Engineer: The target is a DUF1579 domain-containing protein from Mesorhizobium: MPTQSTTSRSEDAPVENAPAENALGDGRADFDFFFGRWNVSHRRLQERLQGDTNWDVFGGTCEVRPILGGLGNVDDNVIELPGGAYRAATLRTFDPATRQWSIWWIDGRSPSTIDIPMRGAFEAGVGAFLCEDVFDGRAIQVRFLWSRITETSARWEQAFSADGGKTWETNWIMDFAREV

The starting minibinder is: MAPLSKRVRRAFREAMMTGASGRDATRAIVASFSREELEEMLEALRNVGQFEDYHLFRDDLIEHVRSLLAE

Structure prediction before any mutation:
Amino acid sequence: MPTQSTTSRSEDAPVENAPAENALGDGRADFDFFFGRWNVSHRRLQERLQGDTNWDVFGGTCEVRPILGGLGNVDDNVIELPGGAYRAATLRTFDPATRQWSIWWIDGRSPSTIDIPMRGAFEAGVGAFLCEDVFDGRAIQVRFLWSRITETSARWEQAFSADGGKTWETNWIMDFAREV
Amino acid sequence: MAPLSKRVRRAFREAMMTGASGRDATRAIVASFSREELEEMLEALRNVGQFEDYHLFRDDLIEHVRSLLAE
Repeated sequence: MPTQSTTSRSEDAPVENAPAENALGDGRADFDFFFGRWNVSHRRLQERLQGDTNWDVFGGTCEVRPILGGLGNVDDNVIELPGGAYRAATLRTFDPATRQWSIWWIDGRSPSTIDIPMRGAFEAGVGAFLCEDVFDGRAIQVRFLWSRITETSARWEQAFSADGGKTWETNWIMDFAREV
Repeated sequence: MAPLSKRVRRAFREAMMTGASGRDATRAIVASFSREELEEMLEALRNVGQFEDYHLFRDDLIEHVRSLLAE
């Protein structure tokens, strides 16, 4: 098995060649599909945990690059709200000891507000990431779901559960289309 | 009376759709609440989840409300 320690930090090659970067098969290549630039279609539910069916629809872009020698990535978004664009970033890191990803969202409108990460992994081409939180005084679970992944497309969804994960209300959807 | 947390969430969600900075949004929104409501808001802000719309402005909101209540 080619070792990543001998050349990984000096080669800057987290993806590309499946044997070299994913030689361990532990999941560190799970987000390699996401590198590059994307157009993003956003749908965001107006009222959460209320049975609402009204969605805000807006566009955006996303650029993703590897960091940490293949143990992480960062994205940089432009989110094109009808009333004005804003920026947001995501940091993702992989822990080889637990085979888990940690994901932090950073809103550029308050960039000092960085809280707990989402935690999870990919299985059978679907990434699921969870945290516990509070919404309107209620204990909730939050889920990020990555699915429908191809070389040129992907979907991300955010959902809340207020019943211990028995039912989920999706409240934000991002459909990614690779820039060509 | 509608719960304060719901009114705050609705006001911040509306402001968030404009792309305004957290500080500007907070100033514009807080002016629409009474002193009693601001006092209640400080208690509610102690346990605000990161997925609440007004979470992004929590520190600015707390600082601003405390300043108003000290007058």

Analyst: All structures and binding changes here are computational predictions, not observations.

Engineer: Do the binder mutations Thr18→Gln and His55→Tyr undermine what the starting design does well?

Analyst: No, they greatly improve predicted binding, making this the baseline. Tyr55, in helix 4, still rests against target Thr113 but loses histidine's hydrogen bond to Asp115, while position 18 stays peripheral. Binder Gly19 and Ala20 gain backbone hydrogen bonds to target Arg109 and Ala85. Neither mutation can take sole credit.

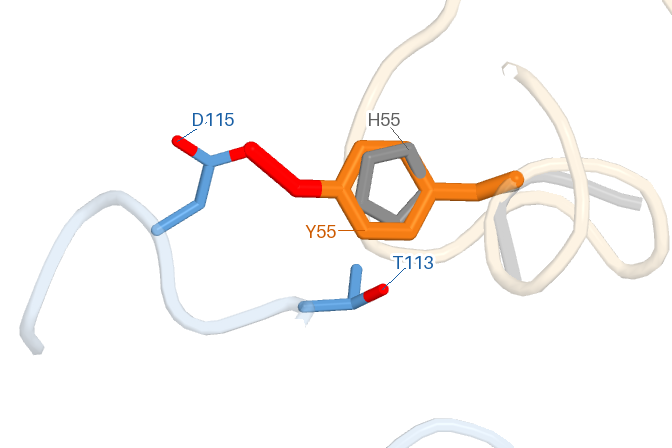
His55→Tyr beside target Thr113 and Asp115, with the old side chain gray, the new one orange and target residues blue. Dashes in these pictures mark polar contacts in a single prediction; the text counts only contacts that most of the models share.

Engineer: How does Gly19→Ile alter recognition of the target?

Analyst: Predicted recognition worsens, so Gly19 stays. This binder loop loses both those hydrogen bonds, and isoleucine only grazes target Gly83. A branched side chain may prevent a backbone shape that glycine allows.

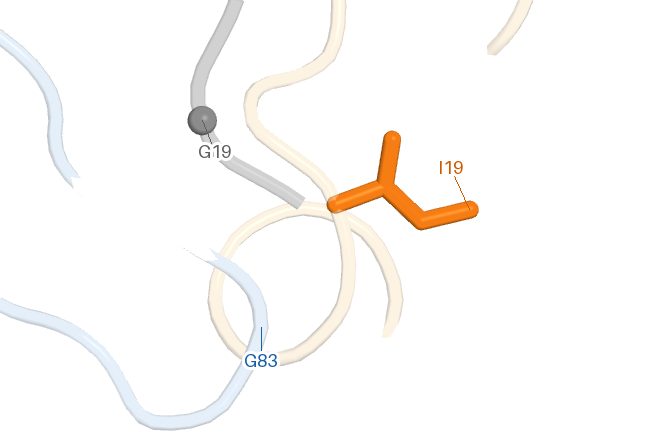
Gly19→Ile near target Gly83, with the old binder overlaid on the new pose.

Engineer: What's the effect of Ala20→Ser, Asn47→Asp, Phe51→Trp and Asp53→Gly?

Analyst: Negative, with a large predicted loss, so the baseline stands. Binder Phe51 normally sits against target strand residues including Val142 and Phe160, while binder Asp53 pairs with target Arg48. Crowding and a lost charge pair are plausible, but the variant cannot be placed reliably.

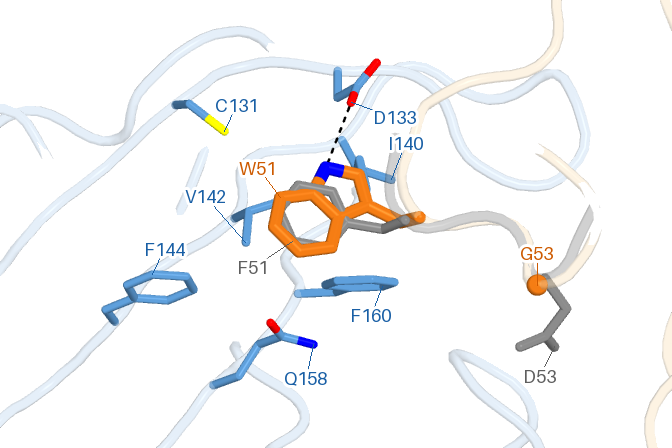
Phe51→Trp and Asp53→Gly, with target Asp133, Val142 and Phe160.

Engineer: Does Glu52→Gln make this a weaker binder?

Analyst: Yes, it is predicted to be weaker, so Glu52 stays. Glutamine keeps this loop position's contacts and adds a hydrogen bond to target Asp136. However, binder Arg9, Gln50 and Asp53 lose interactions with target Phe135, Ile116 and Arg48, respectively. Together, those losses may outweigh the gains.

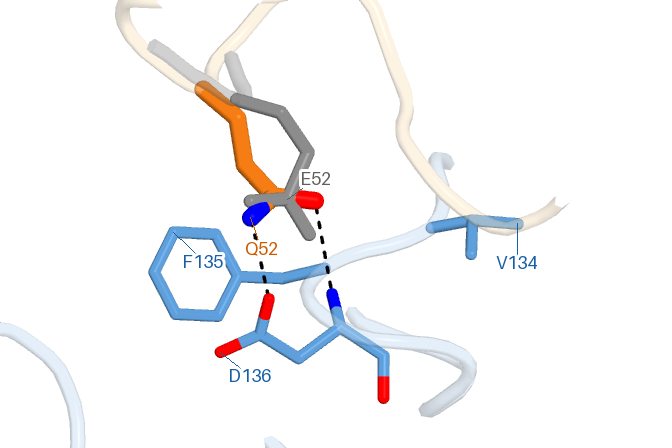
Glu52→Gln beside target Phe135 and Asp136.

Engineer: Does Met16→Glu undermine the baseline?

Analyst: No, it builds on it, improving predicted binding, and is carried forward. Methionine, in helix 1, offers target Arg109 a backbone hydrogen bond. Glutamate instead forms salt bridges with target Arg44 and Arg109 and lies against Leu81. A negative charge between two arginines likely explains the gain, which comes despite binder Gly19 losing its hydrogen bond.

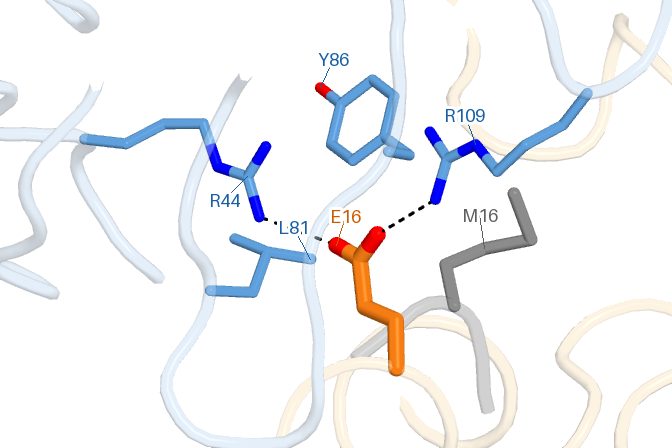
Met16→Glu among target Arg44, Leu81 and Arg109, with the old binder overlaid on the new pose.

Engineer: How do Phe12→Gln, Gln18→Leu, Gln50→Lys and Asp53→Tyr alter recognition?

Analyst: It worsens sharply in the prediction, and none is kept. Tyr53 gives up the salt bridge to target Arg48, and Lys50 keeps glutamine's hydrogen bonds but loses its packing against target Ile116. Binder positions 12 and 18 make little contact either way. The damage cannot be assigned to one mutation.

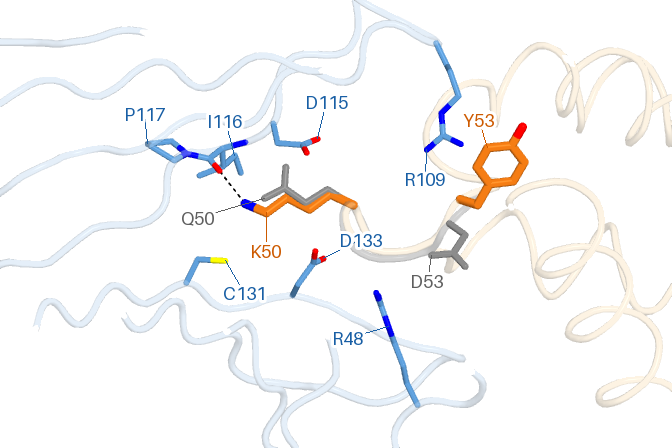
Gln50→Lys and Asp53→Tyr, with target Arg48, Asp115 and Ile116.

Engineer: What's the effect of Tyr55→His?

Analyst: Neutral for predicted binding, so Tyr55 stays. Histidine exchanges packing against target Thr113 for a hydrogen bond to Asp115. Either the trade is even or neither contact contributes much.

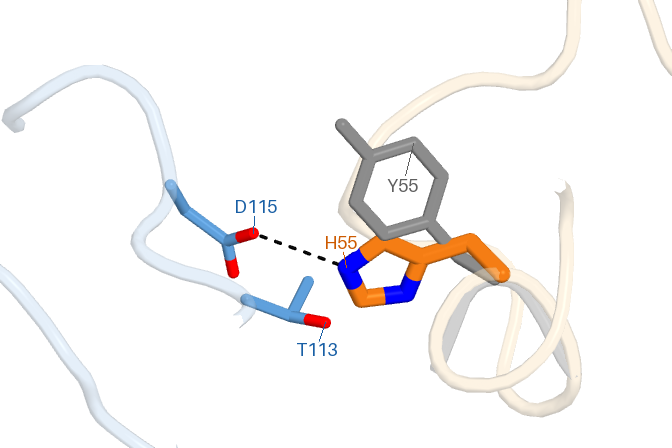
Tyr55→His beside target Thr113 and Asp115.

Engineer: Is the binder expected to be weaker with Gln18→Thr?

Analyst: Not weaker, just equivalent in the prediction, so Gln18 stays. Both residues merely brush target Gly83, while binder Glu16 gains a backbone hydrogen bond and Phe51 loses one. Each first-round mutation can thus be reversed singly in this baseline, leaving that early gain unexplained.

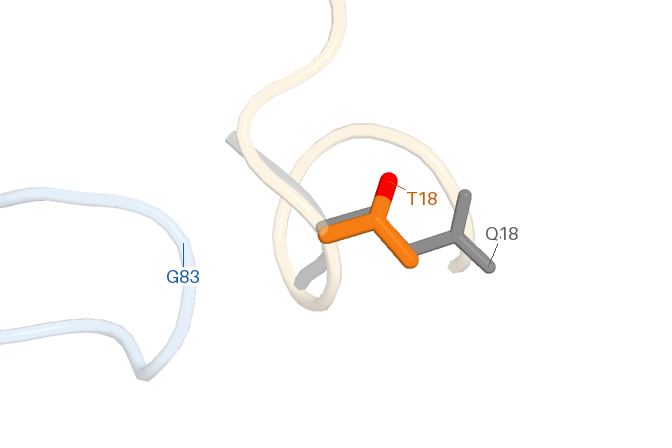
Gln18→Thr near target Gly83.

Engineer: Do Arg9→Asn and Arg10→Pro undermine what the baseline does well?

Analyst: Yes, predicted binding falls, and both arginines stay. Binder Arg9 loses its salt bridge to target Asp136 and its packing against Phe135, and binder Arg10 loses its bridge to target Glu47. Neutral replacements cannot complement those acids, and proline may also distort helix 1.

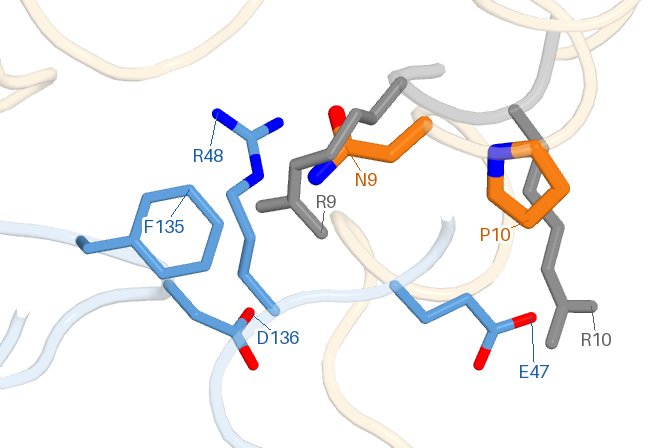
Arg9→Asn and Arg10→Pro, with target Glu47, Phe135 and Asp136.

Engineer: How does recognition change with Leu4→Pro, Gln18→Thr, Gly22→Leu and Tyr55→Arg?

Analyst: Predicted recognition improves, and this becomes the baseline. Leu22, in helix 2, reaches target Arg109 where glycine makes no lasting contact, and binder Phe12 settles against the same arginine. Arg55 trades packing against target Thr113 for a salt bridge to Asp115. Binder positions 4 and 18 still make little or no contact. Added packing or charge pairing could help, but this round cannot separate them.

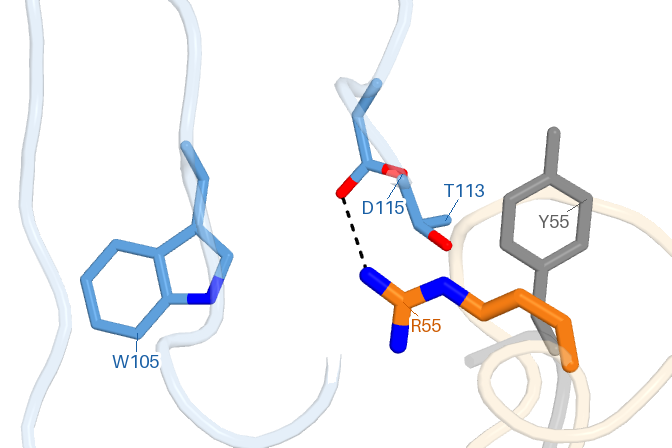
Tyr55→Arg near target Trp105, Thr113 and Asp115.

Engineer: What comes of Lys6→His, Arg13→Met, Gly49→Gln and Leu56→Gly?

Analyst: Negative, severely so in the prediction, and all are dropped. In the baseline, binder Arg13 lies against target Gln46 and pairs with target Asp56, while binder Leu56 nestles against target Asp107 and Ser110. The other two positions make only glancing contact. Losing that charge and bulk may matter, but there is no dependable pose to confirm it.

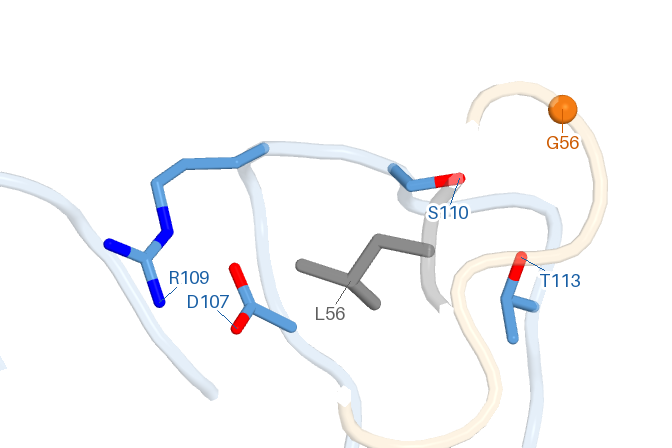
Leu56→Gly near target Asp107 and Ser110, with the variant overlaid on the earlier design's pose.

Engineer: Do Arg9→Ala, Arg10→Met, Asn47→Glu and Gln50→Tyr weaken predicted binding?

Analyst: Yes, so the baseline holds. Binder positions 9 and 10 again lose their salt bridges, this time without a proline. Tyr50 lies against target Asp133 but loses the hydrogen bond to Ile116's backbone, and binder position 47 stays marginal. This supports a role for the arginines without isolating it.

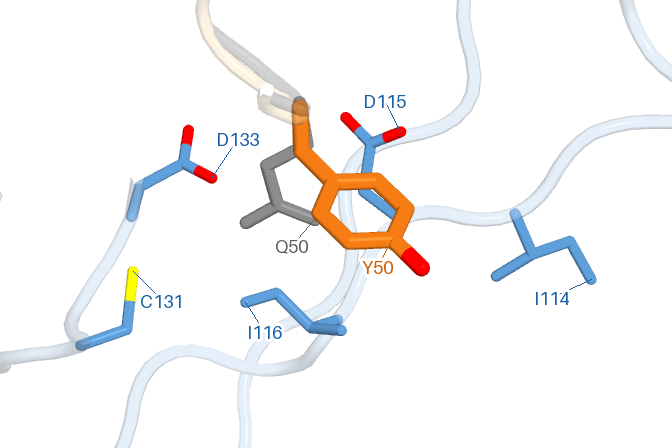
Gln50→Tyr beside target Asp115, Ile116 and Asp133.

Engineer: Does Arg55→Asn undermine the baseline?

Analyst: No, it keeps pace in the prediction, and Arg55 stays. Asparagine loses the salt bridge to target Asp115, and binder Phe12 stops packing against target Arg109. Both contacts therefore look dispensable. That makes binder Leu22 a plausible source of the earlier gain, though it is not tested alone.

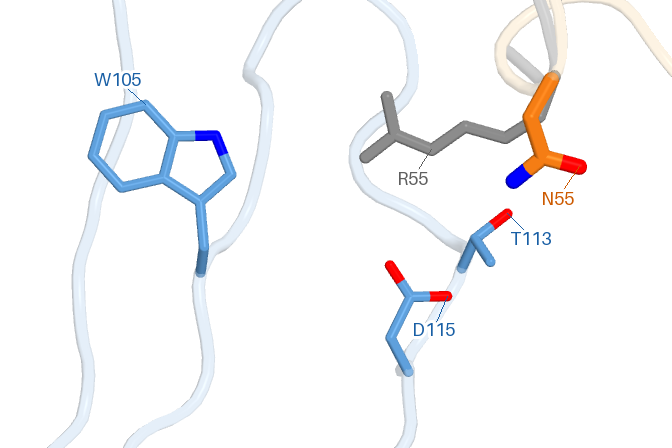
Arg55→Asn near target Trp105, Thr113 and Asp115.

Engineer: How does Phe51→His alter recognition?

Analyst: Predicted recognition is essentially unchanged, so Phe51 stays. Histidine keeps the backbone hydrogen bonds and the packing against target Val142 and Phe160. It covers less of the strands but adds a hydrogen bond to target Asp133, which may compensate. Binder Asp53 also loses its salt bridge, so that pair seems inessential here.

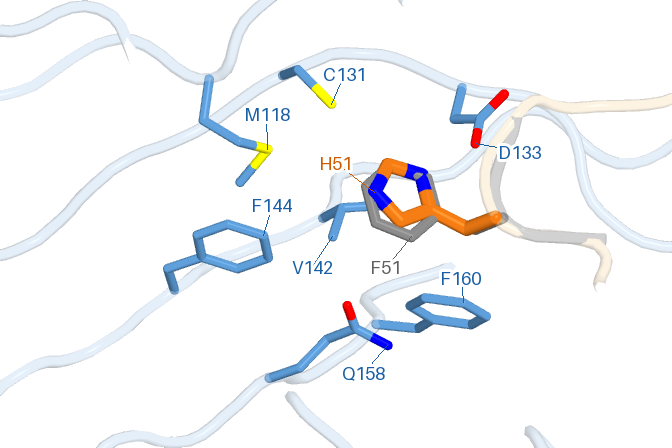
Phe51→His among target Asp133, Val142 and Phe160.

Engineer: What's the effect of Arg9→Glu, Phe12→Leu, Phe51→Leu and Asp53→Ile?

Analyst: Negative for predicted binding, and none is kept. Glu9 pairs with target Arg48 as Ile53 lets it go, but abandons target Phe135 and Asp136. Leu12 loses target Arg109, and Leu51 covers less surface without histidine's extra hydrogen bond. Binder Arg13 also loses its salt bridge, so several losses may add up.

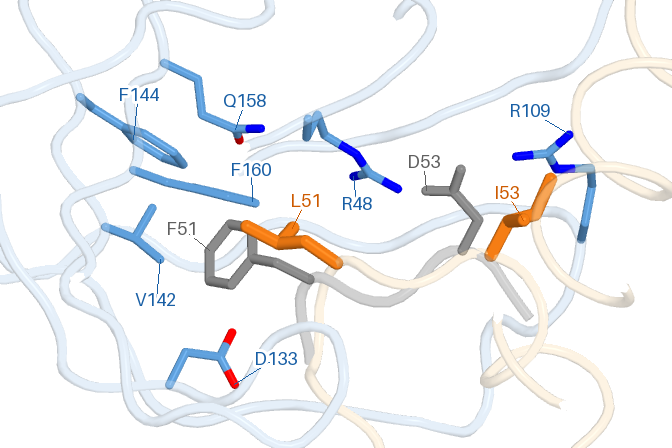
Phe51→Leu and Asp53→Ile, with target Arg48, Val142 and Phe160.

Engineer: Would Phe12→Tyr, Arg13→His, Phe51→Asn and Glu52→Trp give a weaker binder?

Analyst: Yes, it is predicted to be far weaker, so the baseline remains. His13 replaces the salt bridge to target Asp56 with a hydrogen bond, and Tyr12 only skims target Arg109. Asn51 loses much of phenylalanine's strand packing, while Trp52 lies against target Arg48 and Trp172. The new contacts apparently cannot replace the old, though no single cause is isolated.

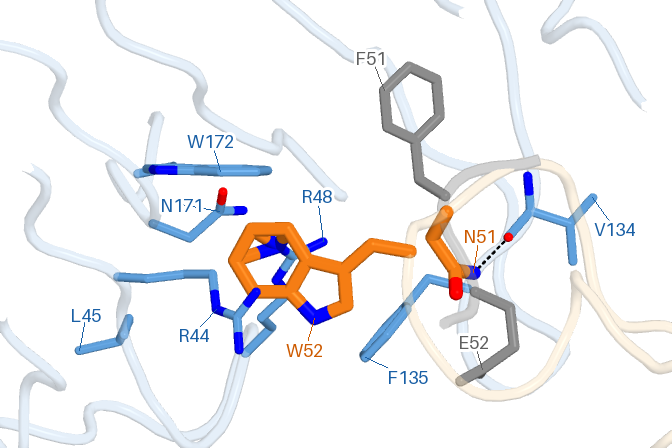
Phe51→Asn and Glu52→Trp, with target Arg48, Phe135 and Trp172.

Engineer: Does Gln50→Arg undermine what the baseline does well?

Analyst: No, predicted binding keeps pace, and binder Gln50 stays. Arginine preserves glutamine's contacts with target Asp115, Ile116 and Asp133 and adds a salt bridge to Asp133. Binder Phe51 and Leu56 each lose a backbone hydrogen bond, perhaps cancelling that benefit.

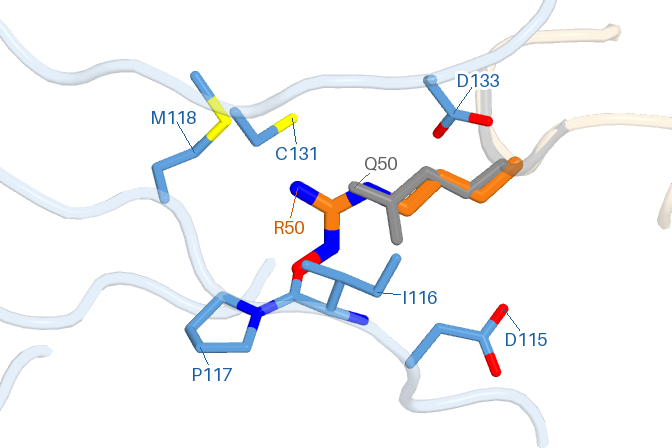
Gln50→Arg beside target Asp115, Ile116 and Asp133.

Engineer: Which design is best overall?

Analyst: The one from round ten, predicted to bind far better than the start. It carries Leu4→Pro, Met16→Glu, Gly22→Leu and His55→Arg: MAPPSKRVRRAFREAEMTGASLRDATRAIVASFSREELEEMLEALRNVGQFEDYRLFRDDLIEHVRSLLAE

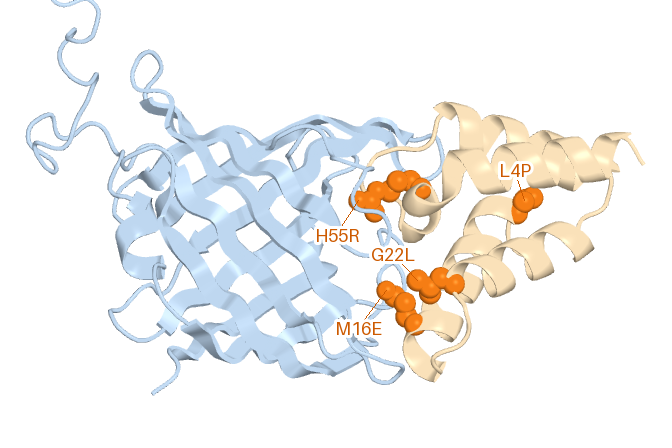
The final complex, with the target pale blue, the binder pale orange and side chains that differ from the start as orange spheres.

Engineer: What does this target want from a binder?

Analyst: The predictions favor matched charges along helix 1. The clearest case is binder Glu16 between target Arg44 and Arg109. Grouped mutations also support binder arginines at 9, 10 and 13, facing target Asp136, Glu47 and Asp56.

In the binder's loops, they favor glycine at 19, glutamine or arginine at 50, phenylalanine or histidine at 51 against the target's strands, and glutamate over glutamine at 52. Leucines at 22 and 56 appear to supply useful packing, though neither is isolated, while positions 18 and 55 are tolerant.

They argue against isoleucine at 19 and against combinations that strip helix 1's arginines, remove Leu56 or Asp53, or put tryptophan, leucine or asparagine at 51. An added hydrogen bond or salt bridge needs weighing against the contacts lost around it.